# A nanobody against bacterial ribosomal protein bS6

A lone tryptophan marks this site on bS6, a protein of the bacterial small ribosomal subunit. It lies on a β-sheet among aliphatic side chains, tyrosines and a glutamate, with a helix and loop nearby.

Target sequence: MKQNLYETIIIIDPQLDQEKIEELVNKIQKIITDSGGSIRKVDQWGKKRMAYEIKKKQYGYYIYFFYESDGSVIDAIGKDFRLNEFILRDLTVKLDMKAVRQMEKGKIVDFRKFGRMNQNRMHRANA

Starting nanobody: QVQLQESGGGLVQAGGSLRLSCKASGILIILAYMTWYRQAPGKERELVALITGGVFSITVDSVKGRFTISRDNVQNTVYLEMNNLKPEDTAVYYCNAYDLETGESYWGQGTQVTVSS

Here is the predicted structure of the unmutated complex.
Amino acid sequence: MKQNLYETIIIIDPQLDQEKIEELVNKIQKIITDSGGSIRKVDQWGKKRMAYEIKKKQYGYYIYFFYESDGSVIDAIGKDFRLNEFILRDLTVKLDMKAVRQMEKGKIVDFRKFGRMNQNRMHRANA
Amino acid sequence: QVQLQESGGGLVQAGGSLRLSCKASGILIILAYMTWYRQAPGKERELVALITGGVFSITVDSVKGRFTISRDNVQNTVYLEMNNLKPEDTAVYYCNAYDLETGESYWGQGTQVTVSS
């Protein structure tokens, strides 16, 4: 089984109450584990001022997930994120360990190949 | 408009330390690959270190153990701690942000680091 390392960051409505936040965190963890993945770290980074407004909000609540999975997890979490109106942004990055090793040796790698997962899937509500 | 402002360069004796900063505006560094590069006179620009929005950081083998990249998400700032500096570390150091949402890349203007014997 080929396992990849992923980082997923979500920025959610800062006015969402803590119970709903915990429900969302638990749901995402379950999606990952039901997809055969394993969680390495979940951090609630909390409310942060954003460098620019998103949906007329200057603050967002940041949640970070670090996990291993095969590629099927990307579609699973993407479907869930598109249905959640409280998620302002989501971004998942695949950490390609072969590219990491090349960079350690001083090779410059084209990031456009590795860092663009889930960007277009954030806009489920587009009519 | 994305802007990256490097600071913290200067003249330092061999064996000394410097801390470079790269303050970003118009972009959330947590949603970017933040990278330090350097370019010495007459040489090609080379990778020094990278940090993701999460827990991953990479330093190239030639500076591993001496340089550390880190970030402060509240200040939207990336740092390069440089210890045990050597004359061959003399270069202009550049901050780069690769925006993972748009695929656009942005550069700072650079900060000079000079290490004397």
């Amino acid at each position: 089984m080929k396992q990849n390392l992923y980082e997923t960051i979500i920025i959610i409505d800062p006015q969402l109450d803590q119970e709903k936040i915990e429900e969302l965190v638990n749901k995402i963890q379950k999606i990952i584990t039901d997809s055969g993945g394993s969680i390495r770290k979940v951090d609630q980074w909390g409310k942060k001022r954003m460098a620019y407004e998103i949906k007329k909000k200057q603050y967002g609540y940041y949640i970070y997930f670090f996990y291993e999975s095969d590629g099927s997890v990307i579609d699973a979490i993407g479907k869930d994120f598109r249905l959640n109106e409280f998620i302002l942004r989501d971004l998942t990055v695949k950490l390609d360990m072969k590219a990491v090793r090349q960079m350690e040796k001083g090779k410059i790698v084209d990031f456009r190949k590795f860092g663009r997962m889930n960007q277009n899937r954030m806009h489920r509500a587009n009519a | 408009q994305v802007q990256l402002q490097e600071s913290g360069g200067g003249l330092v004796q061999a064996g000394g330390s410097l801390r470079l900063s790269c303050k970003a505006s118009g972009i959330l560094i947590i949603l970017a690959y933040m990278t330090w590069y350097r370019q010495a006179p007459g040489k090609e620009r080379e990778l020094v270190a990278l940090i993701t929005g999460g827990v991953f950081s990479i330093t190239v083998d030639s500076v591993k153990g001496r340089f550390t990249i880190s970030r402060d998400n509240v200040q939207n700032t990336v740092y390069l701690e440089m210890n045990n500096l050597k004359p061959e570390d003399t270069a202009v150091y550049y901050c780069n942000a690769y925006d993972l949402e748009t695929g656009e890349s942005y550069w700072g203007q650079g900060t000079q680091v000079t290490v004397s014997s």

All structures and binding outcomes here are predictions from modelled complexes, not measurements. Numbering runs sequentially along each chain, without an antibody scheme. Each variant is built on, and compared with, the best design so far, called the reference.

## CDR2 on the sheet and helix

The first variant changes binder Phe56 to Leu, Ser57 to Glu, Ile58 to Phe and Leu100 to Val, and counts as a heavy loser for predicted binding. In the reference, Phe56 rests on target Leu95 and Met97, Ile58 on the target helix at Val100, Met103 and Glu104, and binder Leu100 on target Leu91 and Val93. Ser57 has no steady partner. The variant has no reliable pose, so the loss cannot be traced to any one substitution.

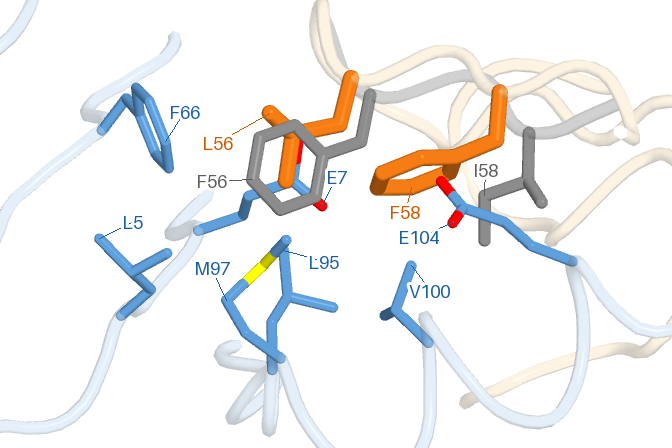
Binder Phe56 to Leu and Ile58 to Phe near target Leu95, Met97, Val100 and Glu104, with old side chains gray, new ones orange and target residues blue. Each close-up shows one of several predicted models, with close polar atoms joined by dashes; the text follows the consensus of the predictions, so the two can differ.

Changing binder Gly54 to Glu and Thr102 to Ser weakens the modelled interaction. Gly54 only grazes the sheet, whereas Glu54 forms a salt bridge with target Lys41 and a hydrogen bond with Trp45, but sits near the like charge of Asp43. Ser102 makes almost no contact. Binder Val55 loses its backbone hydrogen bonds to target Glu7 and Tyr64, which may cost more than the new bonds return.

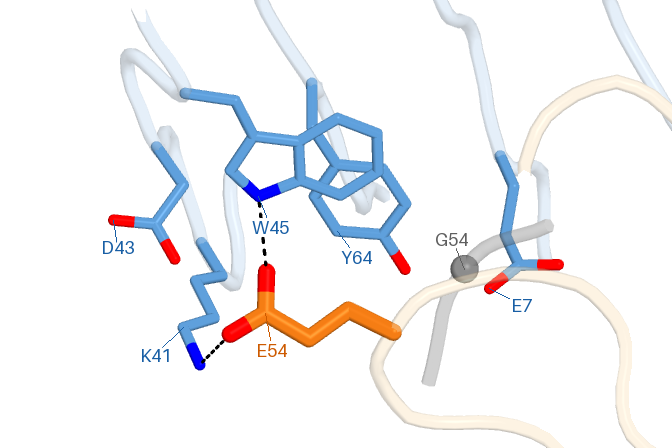
Binder Gly54 to Glu among target Lys41, Asp43, Trp45 and Tyr64.

With binder Thr52 changed to His, predicted binding is impaired. Histidine keeps the hydrogen bond to target Glu7 and also packs against it. However, the Val55 backbone bonds disappear again, and binder Phe56 leaves target Leu95. The ring is probably too bulky to let CDR2 lie properly on the sheet.

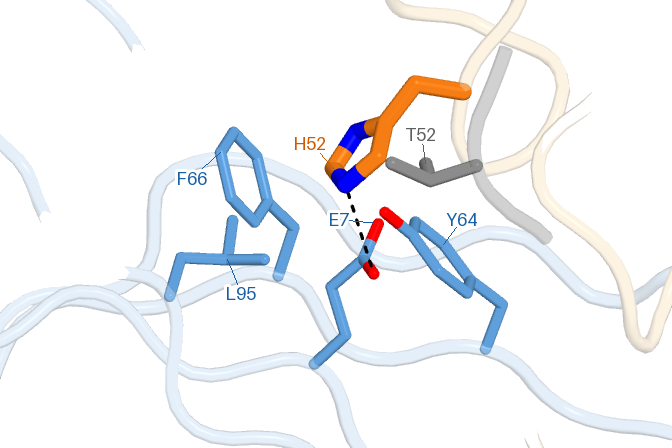
Binder Thr52 to His beside target Glu7, Tyr64 and Phe66.

## CDR3, CDR1 and the helix contact

Calculations indicate that binder Glu101 to Asp, in CDR3, is neutral toward complex formation. The shorter acid retains the salt bridge with target Arg89 but drops the hydrogen bond to target Tyr52, suggesting that this bond adds little. The reference stays unchanged.

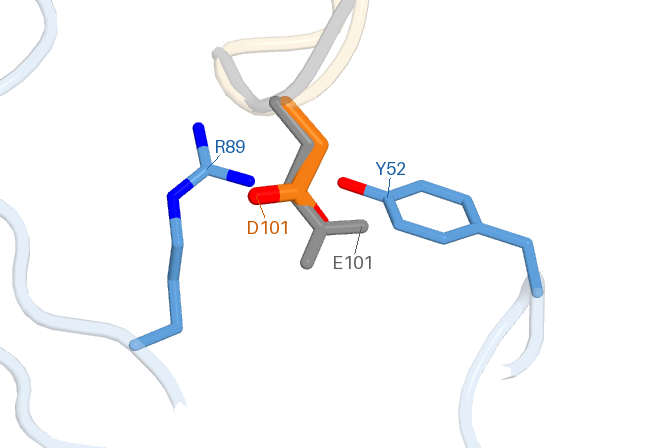
Binder Glu101 to Asp near target Tyr52 and Arg89, with the old binder laid onto the new pose.

The combination of binder Gly26 to Val, Ile58 to Tyr, Thr59 to Asn and Gly103 to Tyr is a predicted loser by a wide margin. Val26 gains a backbone hydrogen bond to target Tyr52, Tyr103 reaches target Gln119, and Asn59 has no steady partner. Tyr58 hydrogen-bonds to the backbone of target Met103 but lacks isoleucine's contact with target Val100. Binder Asp61 also loses its salt bridge to target Arg101, and Val55 its bond to target Tyr64. The additions at the edges do not appear to repay these losses.

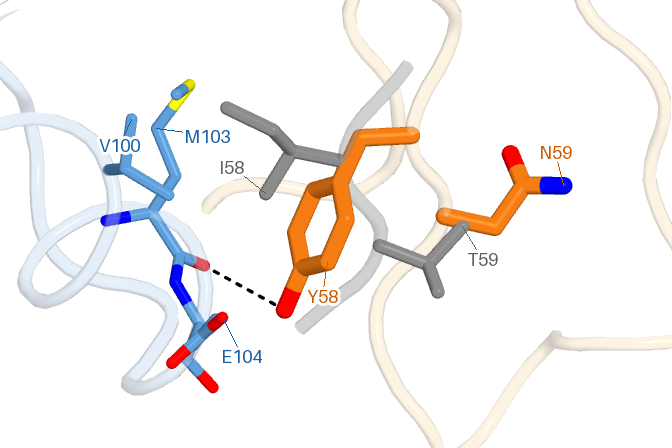
Binder Ile58 to Tyr and Thr59 to Asn beside target Val100, Met103 and Glu104.

Changing binder Tyr33 to Ile and Thr35 to Ala leaves the computed interaction about where it is. Ile33 still packs on target Phe111, though no longer on Val93, and Ala35 gives up only a marginal contact with Phe111. An aliphatic side chain seems adequate against this ring, but the pair is not carried forward.

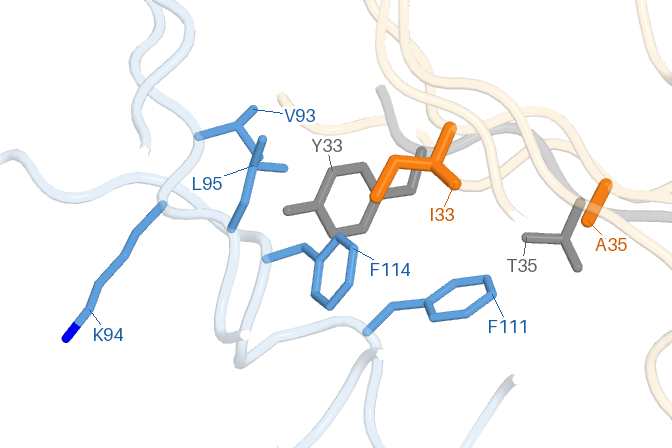
Binder Tyr33 to Ile and Thr35 to Ala near target Val93, Phe111 and Phe114.

Under binder Ile30 to Val and Ile58 to Asp, predicted binding suffers. Ile30 touches target Ile9, Trp45 and Tyr62, while the smaller valine reaches only Trp45. Asp58 trades its packing on target Val100, Met103 and Glu104 for contact with Met97 and a salt bridge to Arg101. The pose shifts, and binder Leu47 also leaves Met103. A charge pair may be a poor replacement for nonpolar cover on the helix.

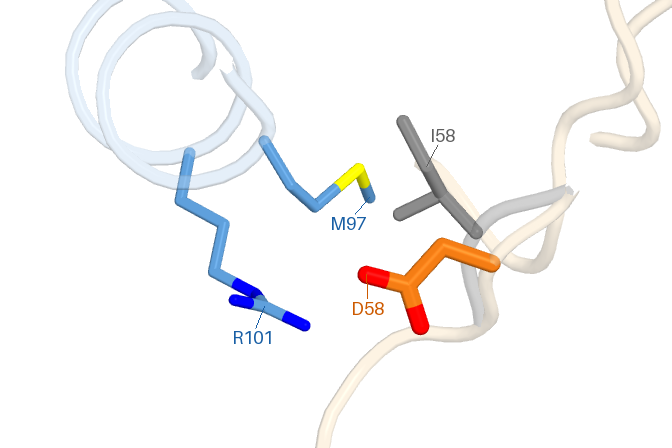
Binder Ile58 to Asp near target Met97 and Arg101, with the old binder laid onto the new pose.

In the calculations, binder Val55 to Lys with Ile58 to Tyr strongly disfavors complex formation. No dependable pose emerges. In the reference, Val55 packs on target Tyr64 and Phe66 while its backbone bonds to the sheet. A long, charged lysine plausibly suits that spot badly, but its effect cannot be separated from that of the tyrosine replacing Ile58 on the helix.

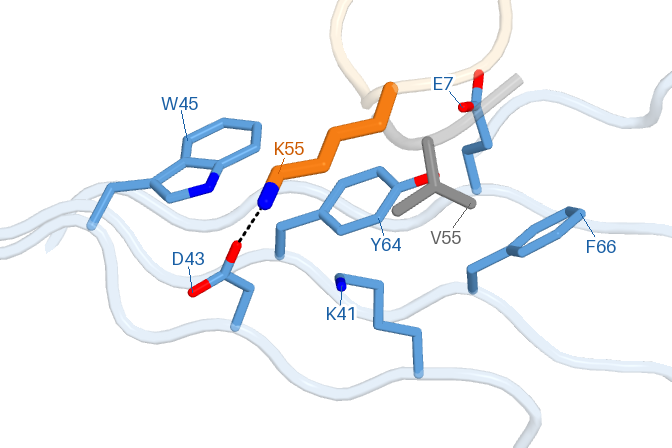
Binder Val55 to Lys near target Glu7, Tyr64 and Phe66.

Together, binder Ile30 to Leu, Thr52 to Asn, Ile58 to Phe and Asp99 to Glu make a winner for predicted binding. Leu30 keeps only target Trp45, while neighboring binder Leu31 picks up target Tyr62. Asn52 preserves the hydrogen bond to target Glu7 with less bulk than histidine. Phe58 lies on target Met103 and Glu104, and Glu99 just brushes target Ala51. The contacts do not single out a cause. All four substitutions enter the new reference.

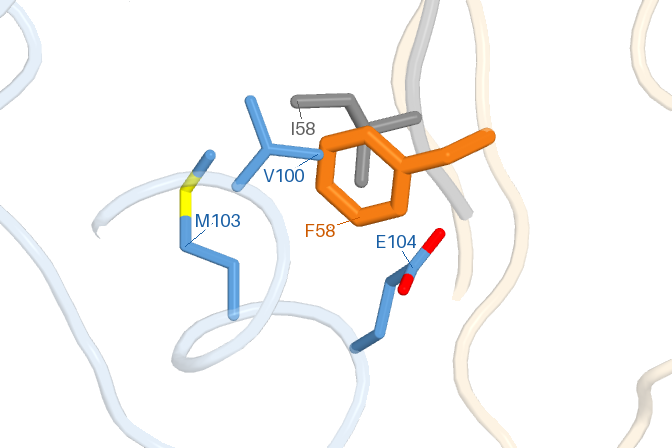
Binder Ile58 to Phe against target Val100, Met103 and Glu104.

## The nonpolar face of the sheet and its neighbors

Binder Leu31 to Ile makes no real difference to the modelled interaction. Isoleucine holds on to target Ile9 and Tyr62 and lets go of Trp45. That tryptophan contact seems dispensable at this position, and the reference keeps leucine.

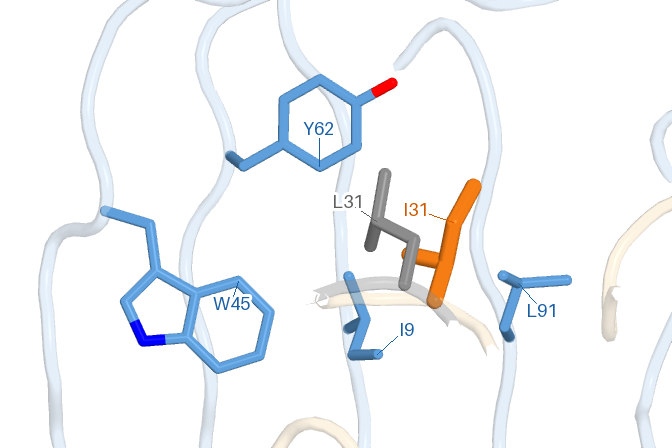
Binder Leu31 to Ile among target Ile9, Trp45 and Tyr62.

With binder Thr35 to Leu, Leu50 to Met, Val55 to Phe and Phe58 to Tyr, predicted binding is severely impaired. Leu35 packs on target Phe111, while Met50 leaves that ring for target Met103. Phe55 lies on target Lys41, Asp43 and Tyr64, without valine's backbone bonds or its contact with Phe66. Tyr58 adds hydrogen bonds to the helix backbone, and the pose shifts. Crowding at position 55 is a possible cause, although every variant with Tyr58 has also fared badly.

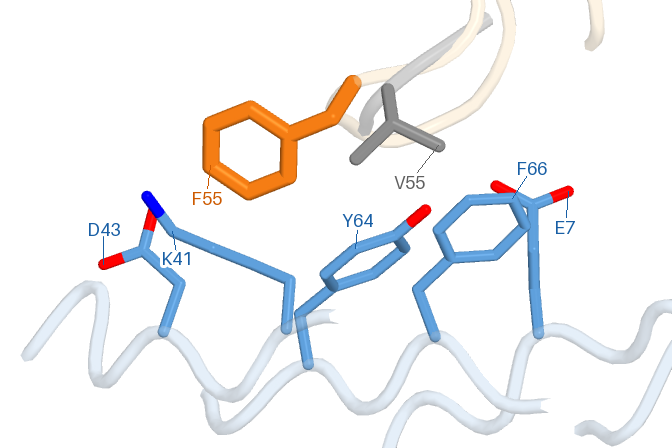
Binder Val55 to Phe near target Lys41, Asp43, Tyr64 and Phe66.

The models indicate that binder Leu31 to Val with Glu101 to Met favors complex formation. Val31 keeps target Ile9 and Tyr62, as isoleucine does. In the current reference, Glu101 hydrogen-bonds to target Tyr62 and the Ala51 backbone and packs on Arg89. Met101 instead spreads over target Ile9, Ile11, Tyr52, Arg89 and Leu91, with backbone bonds to Arg89 and Arg116. A flexible, nonpolar chain probably suits this greasy patch better than an acid, though methionine is not tested alone. Both substitutions join the reference.

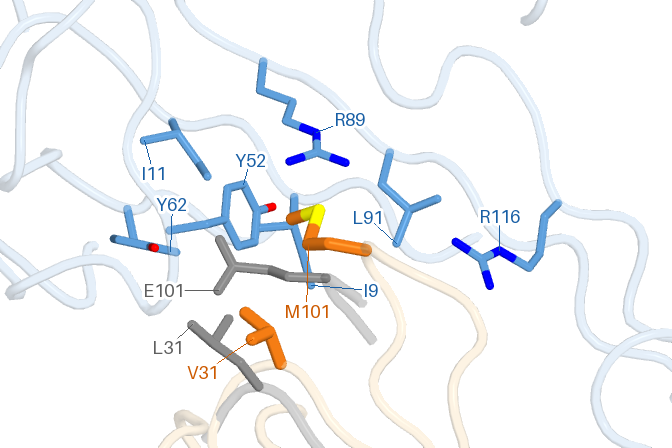
Binder Glu101 to Met and Leu31 to Val near target Ile9, Ile11, Tyr62, Arg89 and Leu91.

## The rim from Leu95 to Phe111, and back to the sheet

On its own, binder Phe56 to Leu rates as a predicted winner. Phe56 now touches target Val100, whereas leucine settles on target Leu95, and binder Phe58 takes up the Val100 contact. The smaller residue may let the two neighbors share the surface better. Both also occur in the first variant, so that loss likely reflects its other substitutions or its different background. Leu56 is carried forward.

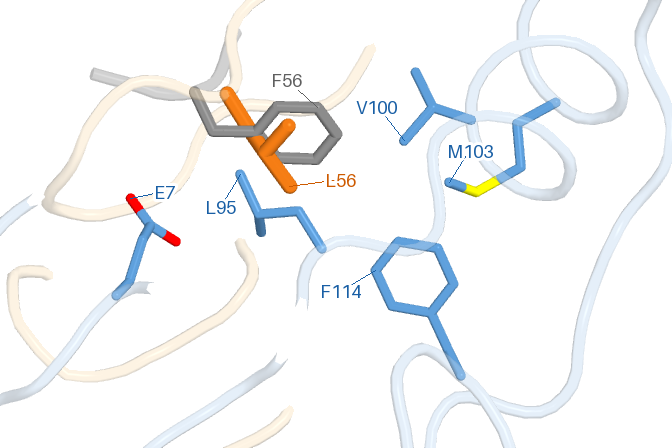
Binder Phe56 to Leu near target Leu95, Val100 and Met103.

Changing binder Gly26 to Ile, Phe58 to Met, Tyr98 to Ile and Met101 to Val greatly weakens the computed interaction. Ile26 gains packing on target Ala51, but the other three lose ground. Met58 keeps only target Met103, Ile98 keeps target Phe111 but not Arg112, and Val101 no longer reaches target Ile9, Ile11 or Leu91. The pose shifts and binder Leu30 leaves Trp45. Thinner packing at several places is the likely explanation.

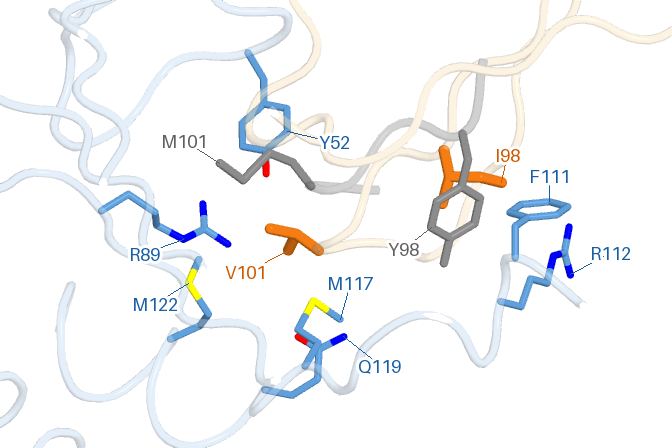
Binder Met101 to Val and Tyr98 to Ile near target Arg89, Phe111 and Arg112.

Under binder Tyr33 to Asn, Asn52 to Asp, Gly54 to Thr and Leu100 to Ile, expected binding falls sharply. The modelled pose is unreliable, so any reason is tentative. Asn33 would put a polar group where tyrosine covers target Phe111 and Phe114, and Asp52 would face the like charge of target Glu7. Thr54 adds bulk close to the sheet, and Ile100 reshapes the contact with target Leu91.

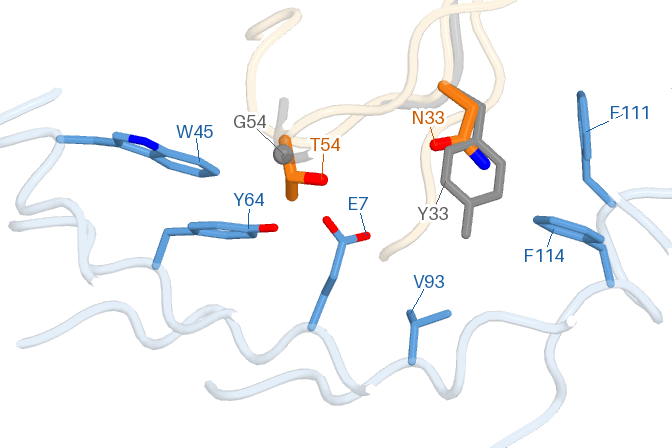
Binder Tyr33 to Asn and Gly54 to Thr near target Glu7, Tyr64, Phe111 and Phe114, with the variant laid onto the earlier design's pose.

Calculations indicate that binder Leu30 to Tyr with Leu100 to Tyr heavily disfavors complex formation. Tyr30 extends from target Trp45 to Lys48 and Tyr62, and Tyr100 from target Leu91 to Ile9. Meanwhile, binder Met101 loses Ile9 and its backbone bond to target Arg89. The rings touch more of the target, but may do so by displacing a better-fitting neighbor.

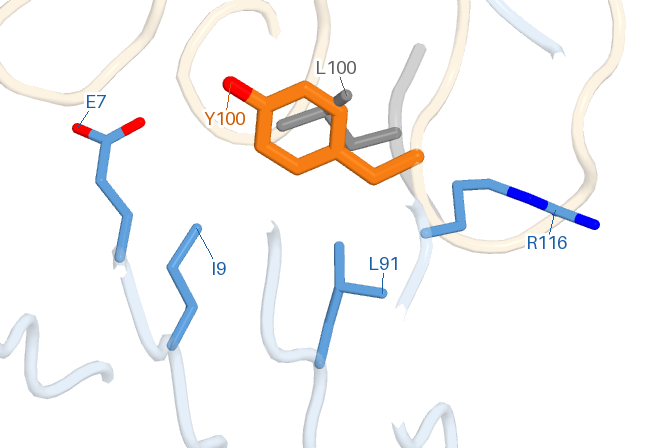
Binder Leu100 to Tyr near target Ile9, Leu91 and Arg116.

## What the target wants

The best design carries binder Leu30, Val31, Asn52, Leu56, Phe58, Glu99 and Met101. Its modelled interface is confident, and its predicted binding is far better than that of the start.

Final nanobody: QVQLQESGGGLVQAGGSLRLSCKASGILILVAYMTWYRQAPGKERELVALINGGVLSFTVDSVKGRFTISRDNVQNTVYLEMNNLKPEDTAVYYCNAYELMTGESYWGQGTQVTVSS

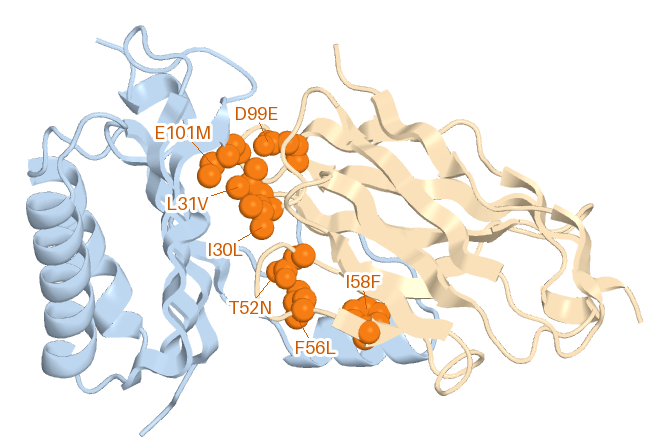
The final complex, with the target pale blue, the binder pale orange and side chains that differ from the start as orange spheres.

On the sheet, the predictions favor aliphatic binder side chains: Leu30 on target Trp45, Val31 on Ile9 and Tyr62, Leu100 on Leu91, and Met101 across Ile9, Ile11 and Leu91. At target Glu7 they favor a compact, neutral hydrogen-bond partner at binder position 52, with Gly54 and Val55 retained so that the CDR2 backbone can bond to Glu7 and Tyr64.

Along the rim, they favor binder Leu56 on target Leu95, Phe58 on the helix, and nonpolar cover of target Phe111 from positions 33, 50 and 98. Framework Tyr37 and Leu47 add packing on target Ile108 and Met103, and binder Lys64 pairs with target Glu104.

Histidine at binder position 52 is disfavored on its own. Larger residues at 54 and 55, Tyr or Asp at 58, and tyrosines at 30 and 100 appear only in losing combinations, so they warrant caution without individual blame. Overall, the predictions favor keeping CDR2 seated and the nonpolar patches covered over adding bulk or salt bridges.